Side-chain changes in a nanobody against an acyl carrier protein

The target was an acyl carrier protein from Streptomyces: MNAAEVVNTLLVQRFGVAPADITHETPLRTLRLDSLALEELRVLIEERLDIDLDEVSLTPRNTVGQLVTAVDGNVPA

The starting nanobody, numbered sequentially along its chain, was: EVQLVESGGGLVQPGRSLTLSCAASGFTVSSATMGWYRQAPGKQRELVAAIVGDTTRYADSVKGRFTISRDNAKNSIYLQMNSLRPEDTALYYCAANDESRGWRFYWGQGTQVTVSS

Backbone model:
Amino acid sequence: MNAAEVVNTLLVQRFGVAPADITHETPLRTLRLDSLALEELRVLIEERLDIDLDEVSLTPRNTVGQLVTAVDGNVPA
Amino acid sequence: EVQLVESGGGLVQPGRSLTLSCAASGFTVSSATMGWYRQAPGKQRELVAAIVGDTTRYADSVKGRFTISRDNAKNSIYLQMNSLRPEDTALYYCAANDESRGWRFYWGQGTQVTVSS
């Protein structure tokens, strides 16, 4: 399962985001993902992909595409 | 009905400690992501500490001084605040993101912490 699939699955299934609302340009804040939700999302991604995102800068102003790119950059080849 | 009730705020001198408590009802804290926010006058509300399962995370400004913890038996979370500084003066809010309720965000009414000599 790739980074985009994991992120999209978690947004839909865990956070109740409508799939139609998810584009790579979509700011996380517009999906009602405040700082607390983002910390939960970070942990869930780390668990699913067995990766470490502690050094990844992630704020509600980031877009879904930026999140996917950051996660993908930390997935082992 | 979900409720988050903060307590433990007050006026303290710099360098002292306070412990904030947040009693939750209407959901189980162990199944939720919980955190503490604060808002100082004229500033945006900021996340201070979060607890996700067994993982804790902190804002850089409070690392090493503040500790978030959870007591499942009391359905509560706490914020131990040590080495308090005037810049920690703020209204502190307990917050939850509870999956059992369709990913609803819940906020308490806040407890005031004032650090002043």

All structures and effects here came from a prediction model and its rating of the interface, not from measurement.

Trial 1 made the mutation F105S in the binder's CDR3, where the phenylalanine rested against target D34. With F105S, the binder was predicted to hold the target less tightly. The variant could not be placed on the target with confidence. A small polar serine probably could not cover the surface that the ring had covered, and the starting design remained the current lead.

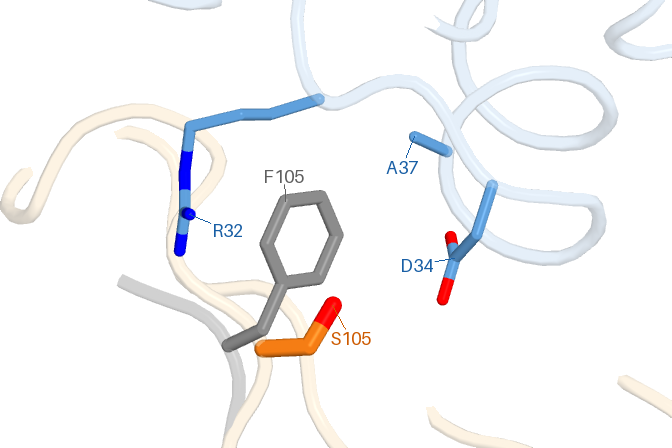
F105S overlaid on the earlier design's pose near target R32, D34 and A37, with the old side chain gray, the new one orange and target residues blue. Only one of the repeated predictions is pictured each time, with dashes for its possible hydrogen bonds; the text follows the consensus of the predictions, so the two can differ.

Trial 2 tested V52L in CDR2, where valine lay against the target's helical residues E40 and V43. The mutation was evaluated for its effect on binding, and the prediction was unfavorable. No reliable binding geometry emerged. Leucine is also hydrophobic but reaches farther and branches differently, so it may have fitted poorly against the helix.

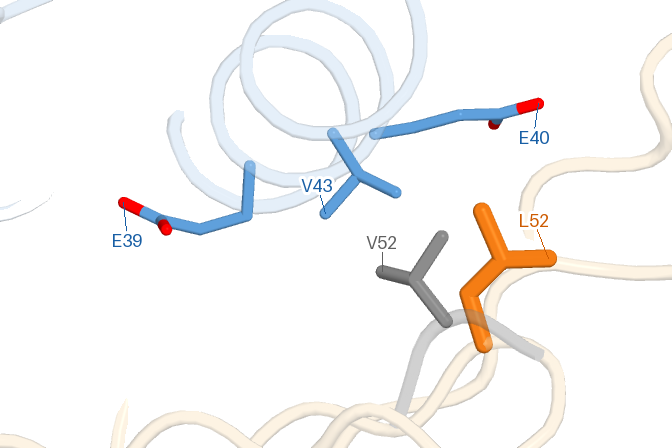
V52L overlaid on the earlier pose, with target E39, E40 and V43.

Trial 3 introduced G35D in CDR1, at a glycine that only grazed target L36. Applied to the current lead, it yielded a looser predicted binder. The model found no convincing complex, plausibly because a charged side chain had been put beside a leucine, with little room or water around it.

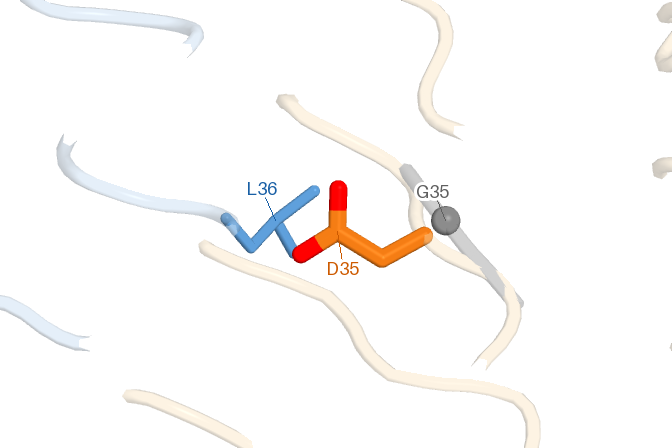
G35D overlaid on the earlier pose, beside target L36.

Trial 4 made F105Y, adding a hydroxyl to the CDR3 ring that lay on target D34. With this mutation, the binder appeared in the model to bind less tightly. Its placement was uncertain, so no contacts were available to explain why so small an addition hurt in this design.

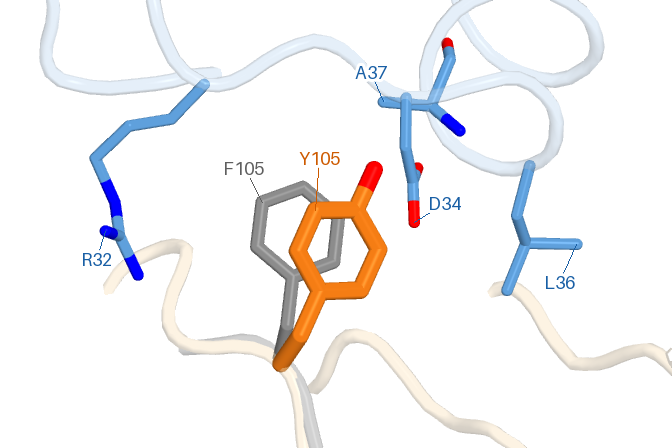
F105Y overlaid on the earlier pose, with target R32, D34, L36 and A37.

Trial 5 tested T55M in CDR2, where threonine touched target V43. The computed call on binding was unfavorable. No dependable pose was found. Methionine might seem a good partner for valine, but its long, flexible chain may have suited this spot less well than compact threonine.

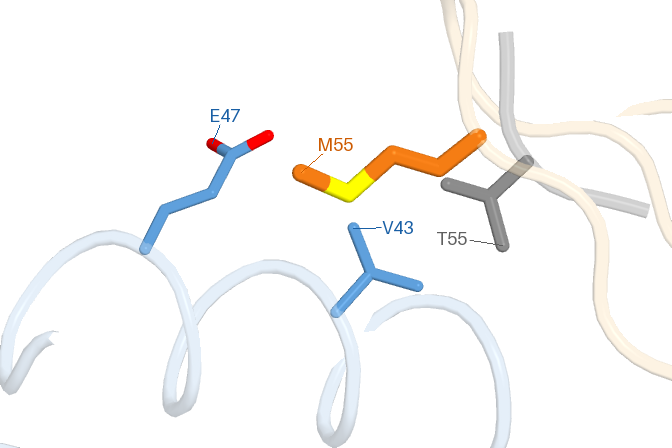
T55M, shown with target V43 and E47.

Trial 6 introduced A95N at the base of CDR3, where alanine made only glancing contact with target L36. The mutation gave a binder expected to be weaker. The complex was not confidently modelled. Asparagine is larger and more polar, and its amide may have lacked both space and hydrogen-bond partners near the leucine.

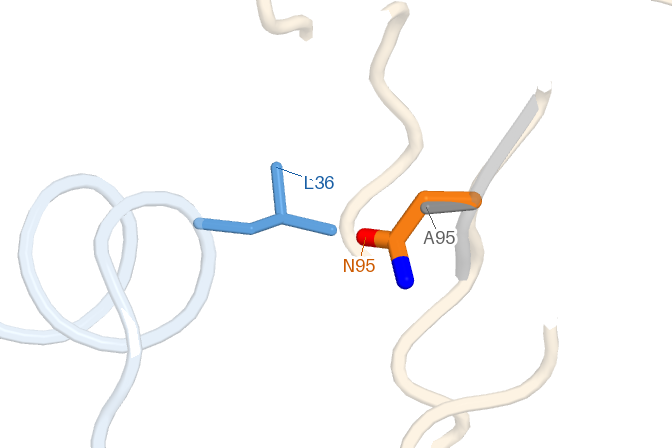
A95N overlaid on the earlier pose, beside target L36.

Trial 7 made A95T, changing the same binder alanine at the edge of target L36. With threonine there, predicted binding was less tight. Again no trustworthy pose emerged. Taken with A95N, this suggested a space too small for even a modestly larger polar side chain. A residue that makes little contact is not necessarily free to change.

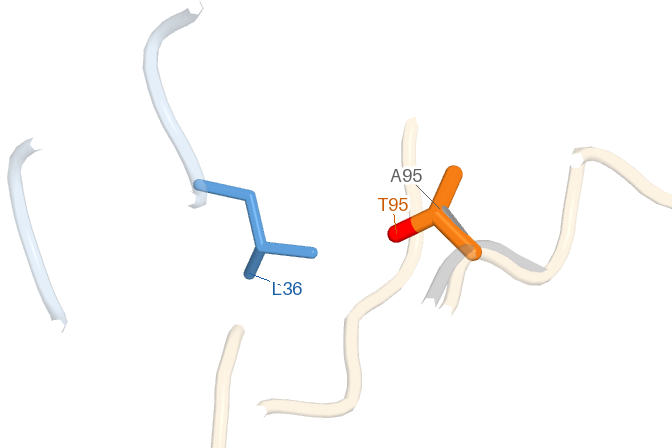
A95T overlaid on the earlier pose, beside target L36.

Trial 8 tested W103N in CDR3. The tryptophan lay against target R14 and F15 and formed a hydrogen bond to the R14 backbone. The predicted effect on binding was unfavorable. The variant had no well-defined placement. Asparagine can donate a hydrogen bond too, so the loss of the broad ring was the likelier cause.

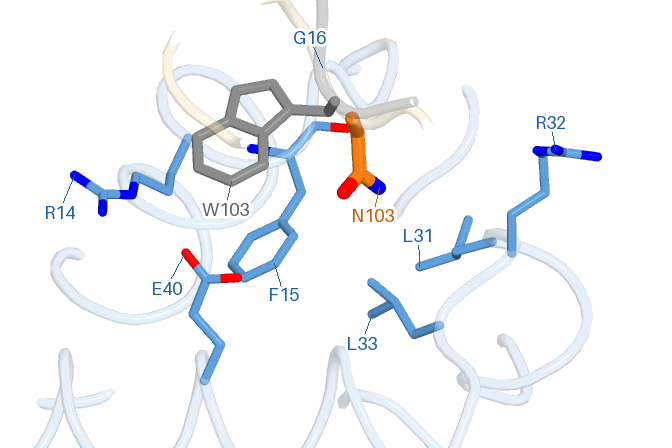
W103N overlaid on the earlier pose, among target residues including R14, F15, R32 and L33.

Trial 9 introduced W103Q, putting a longer amide in place of the tryptophan that contacted target R14 and F15. This yielded a looser binder in the prediction. The pose was again unreliable, and extra reach apparently did not make up for aromatic surface. The starting design was still the current lead.

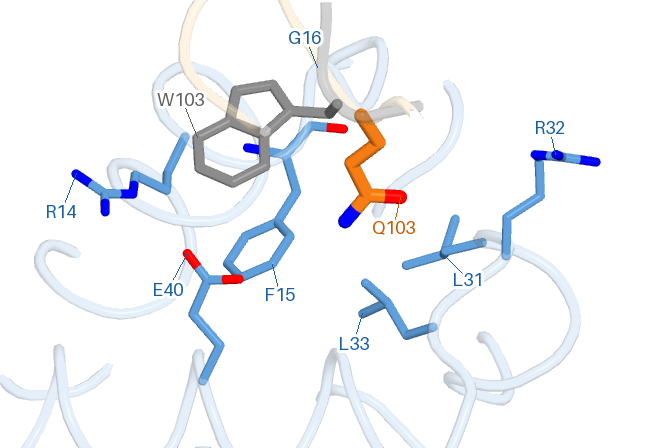
W103Q overlaid on the earlier pose, among target residues including R14, F15, R32 and L33.

Trial 10 made E99W in CDR3, where glutamate formed a salt bridge with target R14. With E99W, the binder was predicted to bind far more tightly, and this variant became the current lead. The tryptophan lay against target R14, while binder W103 gained contacts with target R32 and L33. A ring can pack well along an arginine, and removing a negative charge near target E40 may also have eased repulsion. Part of the benefit may have come from a better seating of the whole CDR3 loop.

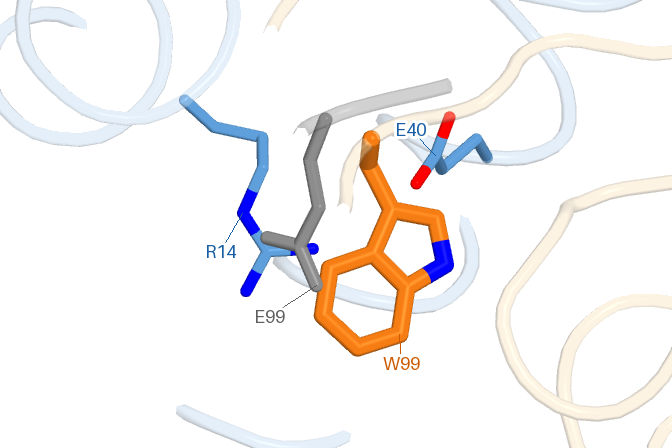
E99W, shown with target R14 and E40.

Trial 11 added N97F to the current lead, in which this CDR3 asparagine touched target L36. When it was evaluated for binding, the computed call was unfavorable, and it was not kept. The phenylalanine reached target F15, L36, A37 and E40, but binder Y37 lost its contact with target S35, and binder W103 lost target L33. The bulky ring probably made its own contacts at the expense of its neighbors' fit.

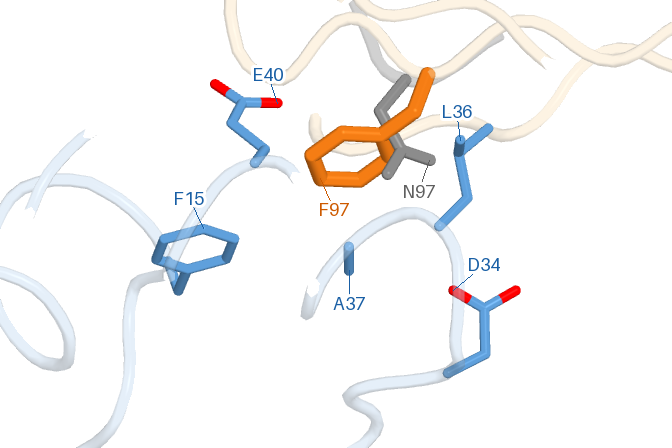
N97F, shown with target F15, D34, L36, A37 and E40.

Trial 12 tested F105K, replacing the CDR3 ring beside target D34 with a positive charge. Applied to the current lead, it yielded a far looser predicted binder. There was no credible pose, and so no evidence of a salt bridge to the aspartate. As with serine, the likely problem was the missing ring, for which an opposite charge did not compensate.

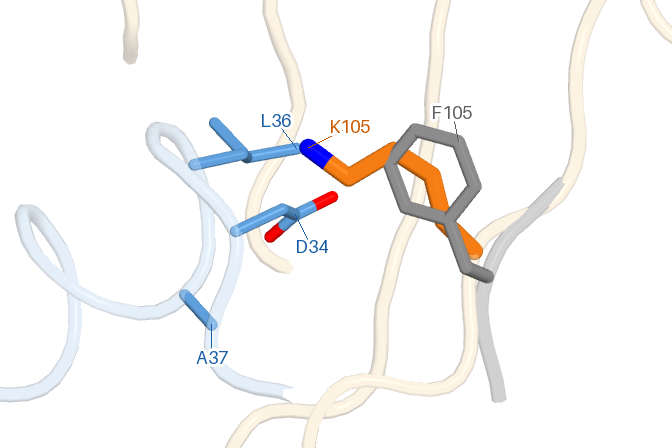
F105K overlaid on the earlier pose, with target D34, L36 and A37.

Trial 13 introduced A50R in CDR2, where alanine sat against target E39. With A50R, the binder was expected to bind far less tightly. The model could not settle on a complex. Although arginine complements glutamate in charge, it was probably too large for a site filled by a methyl group, and binder R57 already paired with that glutamate.

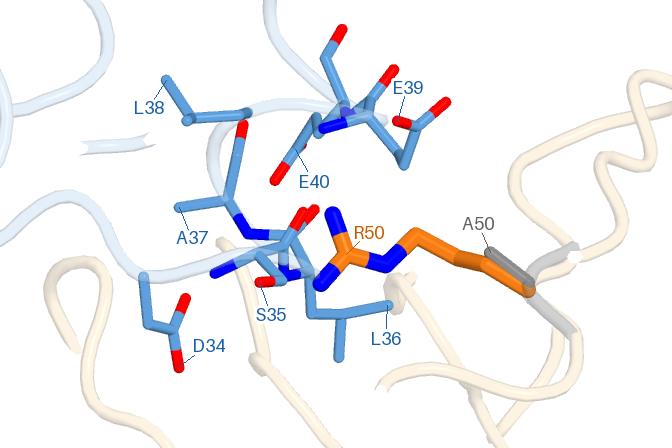
A50R overlaid on the earlier pose, with target residues D34 through E40.

Trial 14 made W99H, changing the CDR3 tryptophan that rested on target R14. The predicted effect on binding was favorable, and the histidine variant became the current lead. Binder H99 formed hydrogen bonds to the backbone and side chain of target R14 and to target E40, and it packed against both residues and target F15. Binder N97 also regained a hydrogen bond to target E40 that it had made in the starting design. The smaller ring likely kept the benefit of flat packing while its nitrogens satisfied polar groups on either side.

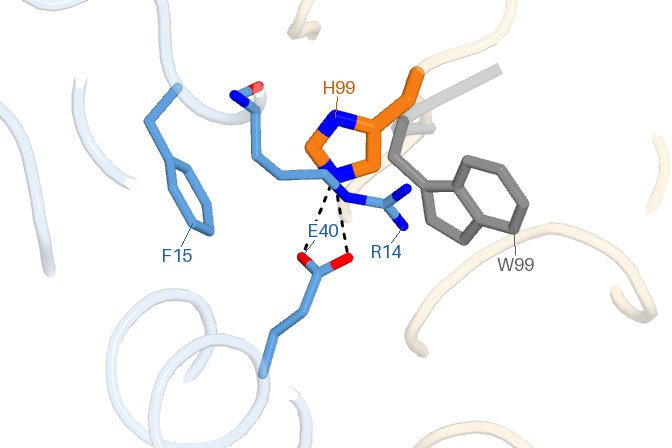
W99H, shown with target R14, F15 and E40.

Trial 15 tested F105Y on the current lead carrying H99, where the phenylalanine contacted target D34 and L36. It yielded a binder predicted to be about equivalent, and phenylalanine was retained. The tyrosine only brushed target R32, so the contacts did not readily explain the tie. The same mutation had been unfavorable in trial 4, and perhaps a better-anchored CDR3 could tolerate it. A mutation's effect can depend on the design that receives it.

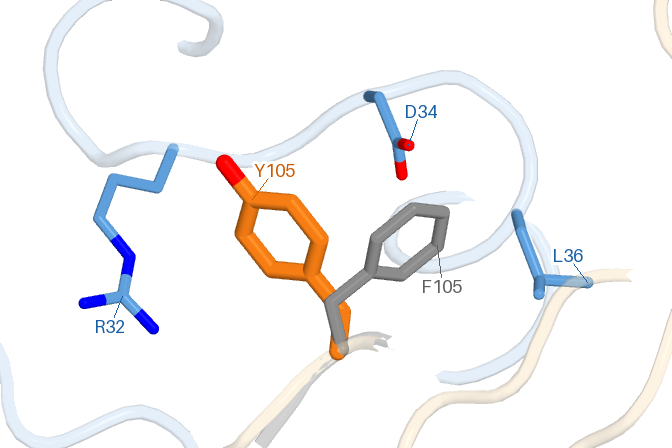
F105Y, shown with target R32, D34 and L36.

Trial 16 introduced R57L in CDR2. The arginine formed salt bridges with target E39 and D54 and lay against E39 and the like-charged target R42. With leucine there, modelled binding was far weaker. No reliable complex was obtained. Any relief from separating the two arginines was apparently outweighed by the loss of the salt bridges.

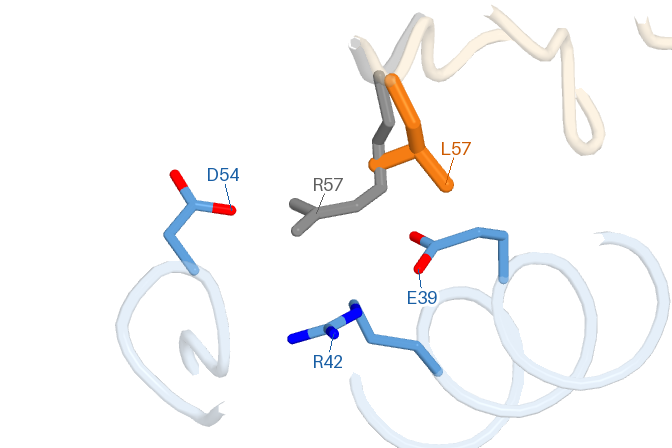
R57L overlaid on the earlier pose, with target E39, R42 and D54.

Trial 17 made H99D at the CDR3 histidine that hydrogen-bonded to target R14 and E40 and touched target F15. The computed call on binding was strongly unfavorable, so histidine stayed. Aspartate contacted target R14 and formed a salt bridge with it but no longer engaged F15 or E40, and binder W103 lost target R32 and L33. This echoed the starting glutamate. An acid here seemed to satisfy the arginine while serving the rest of the site poorly.

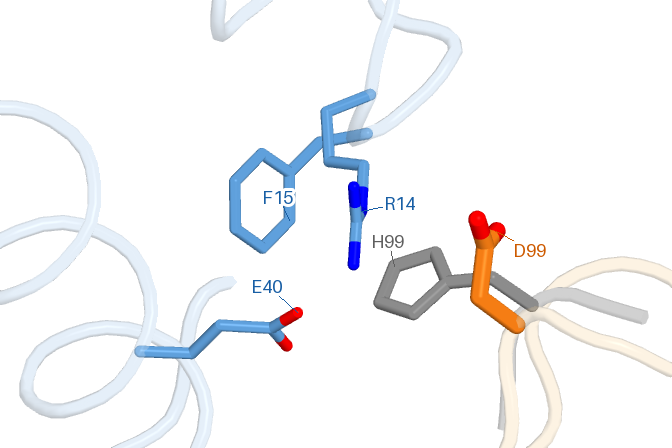
H99D, shown with target R14, F15 and E40.

Trial 18 tested R57G, removing the CDR2 side chain that bridged target E39 and D54 alongside target R42. Applied to the current lead, it gave a far looser predicted binder. Its position on the target was uncertain. Glycine may also have loosened the backbone, but the similar result with leucine pointed to the lost charge pairing as the shared cause.

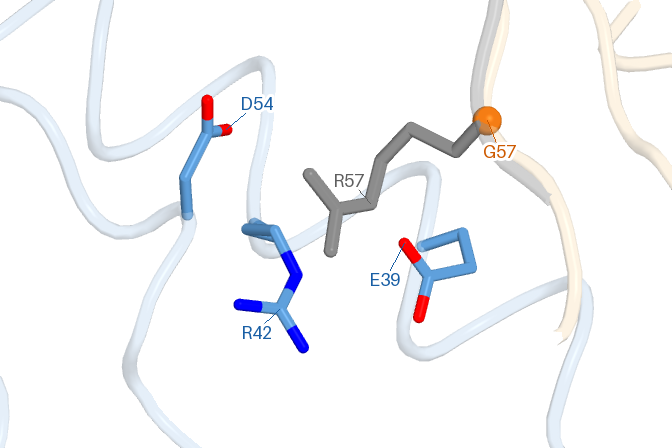
R57G overlaid on the earlier pose, with target E39, R42 and D54.

The best design was the variant from trial 14, which differed from the start only by E99H. It was predicted to bind far better than the start, and its interface was modelled with moderate confidence.

Its sequence was: EVQLVESGGGLVQPGRSLTLSCAASGFTVSSATMGWYRQAPGKQRELVAAIVGDTTRYADSVKGRFTISRDNAKNSIYLQMNSLRPEDTALYYCAANDHSRGWRFYWGQGTQVTVSS

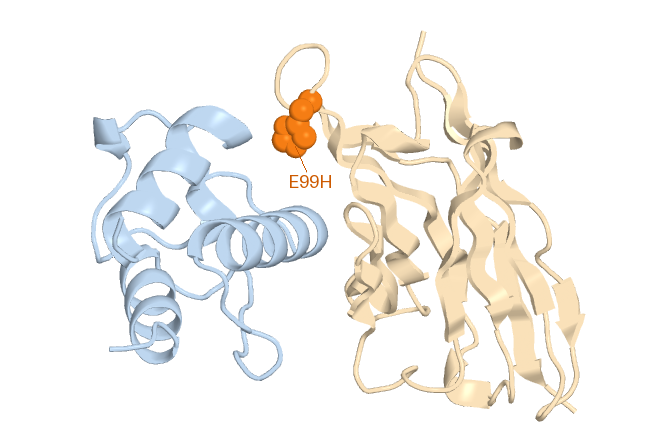
The whole final complex, with the target pale blue, the binder pale orange and the side chain changed by E99H as orange spheres.

Against this target, the predictions favored a ring at binder position 99, best of all a histidine able to hydrogen-bond to both target R14 and E40 while touching F15. They also favored broad aromatic surface elsewhere in CDR3: W103 against target F15, R32, L33 and A37, and F105 against target D34 and L36, with tyrosine tolerated at 105 in the H99 design. In CDR2 they favored an arginine at position 57 to pair with target E39 and D54.

Along the target helix from L36 to V43, the predictions favored small or compact binder residues, namely G35, A50, V52, T55, A95 and N97. Binder T33 and Y37 supplied hydrogen bonds and L47 supplied packing, although none of them was varied. The changes to avoid, by these predictions, were added bulk against that helix, loss of the CDR3 rings or of R57, and charged side chains at binder positions 50, 99 or 105, even with an opposite charge close by on the target.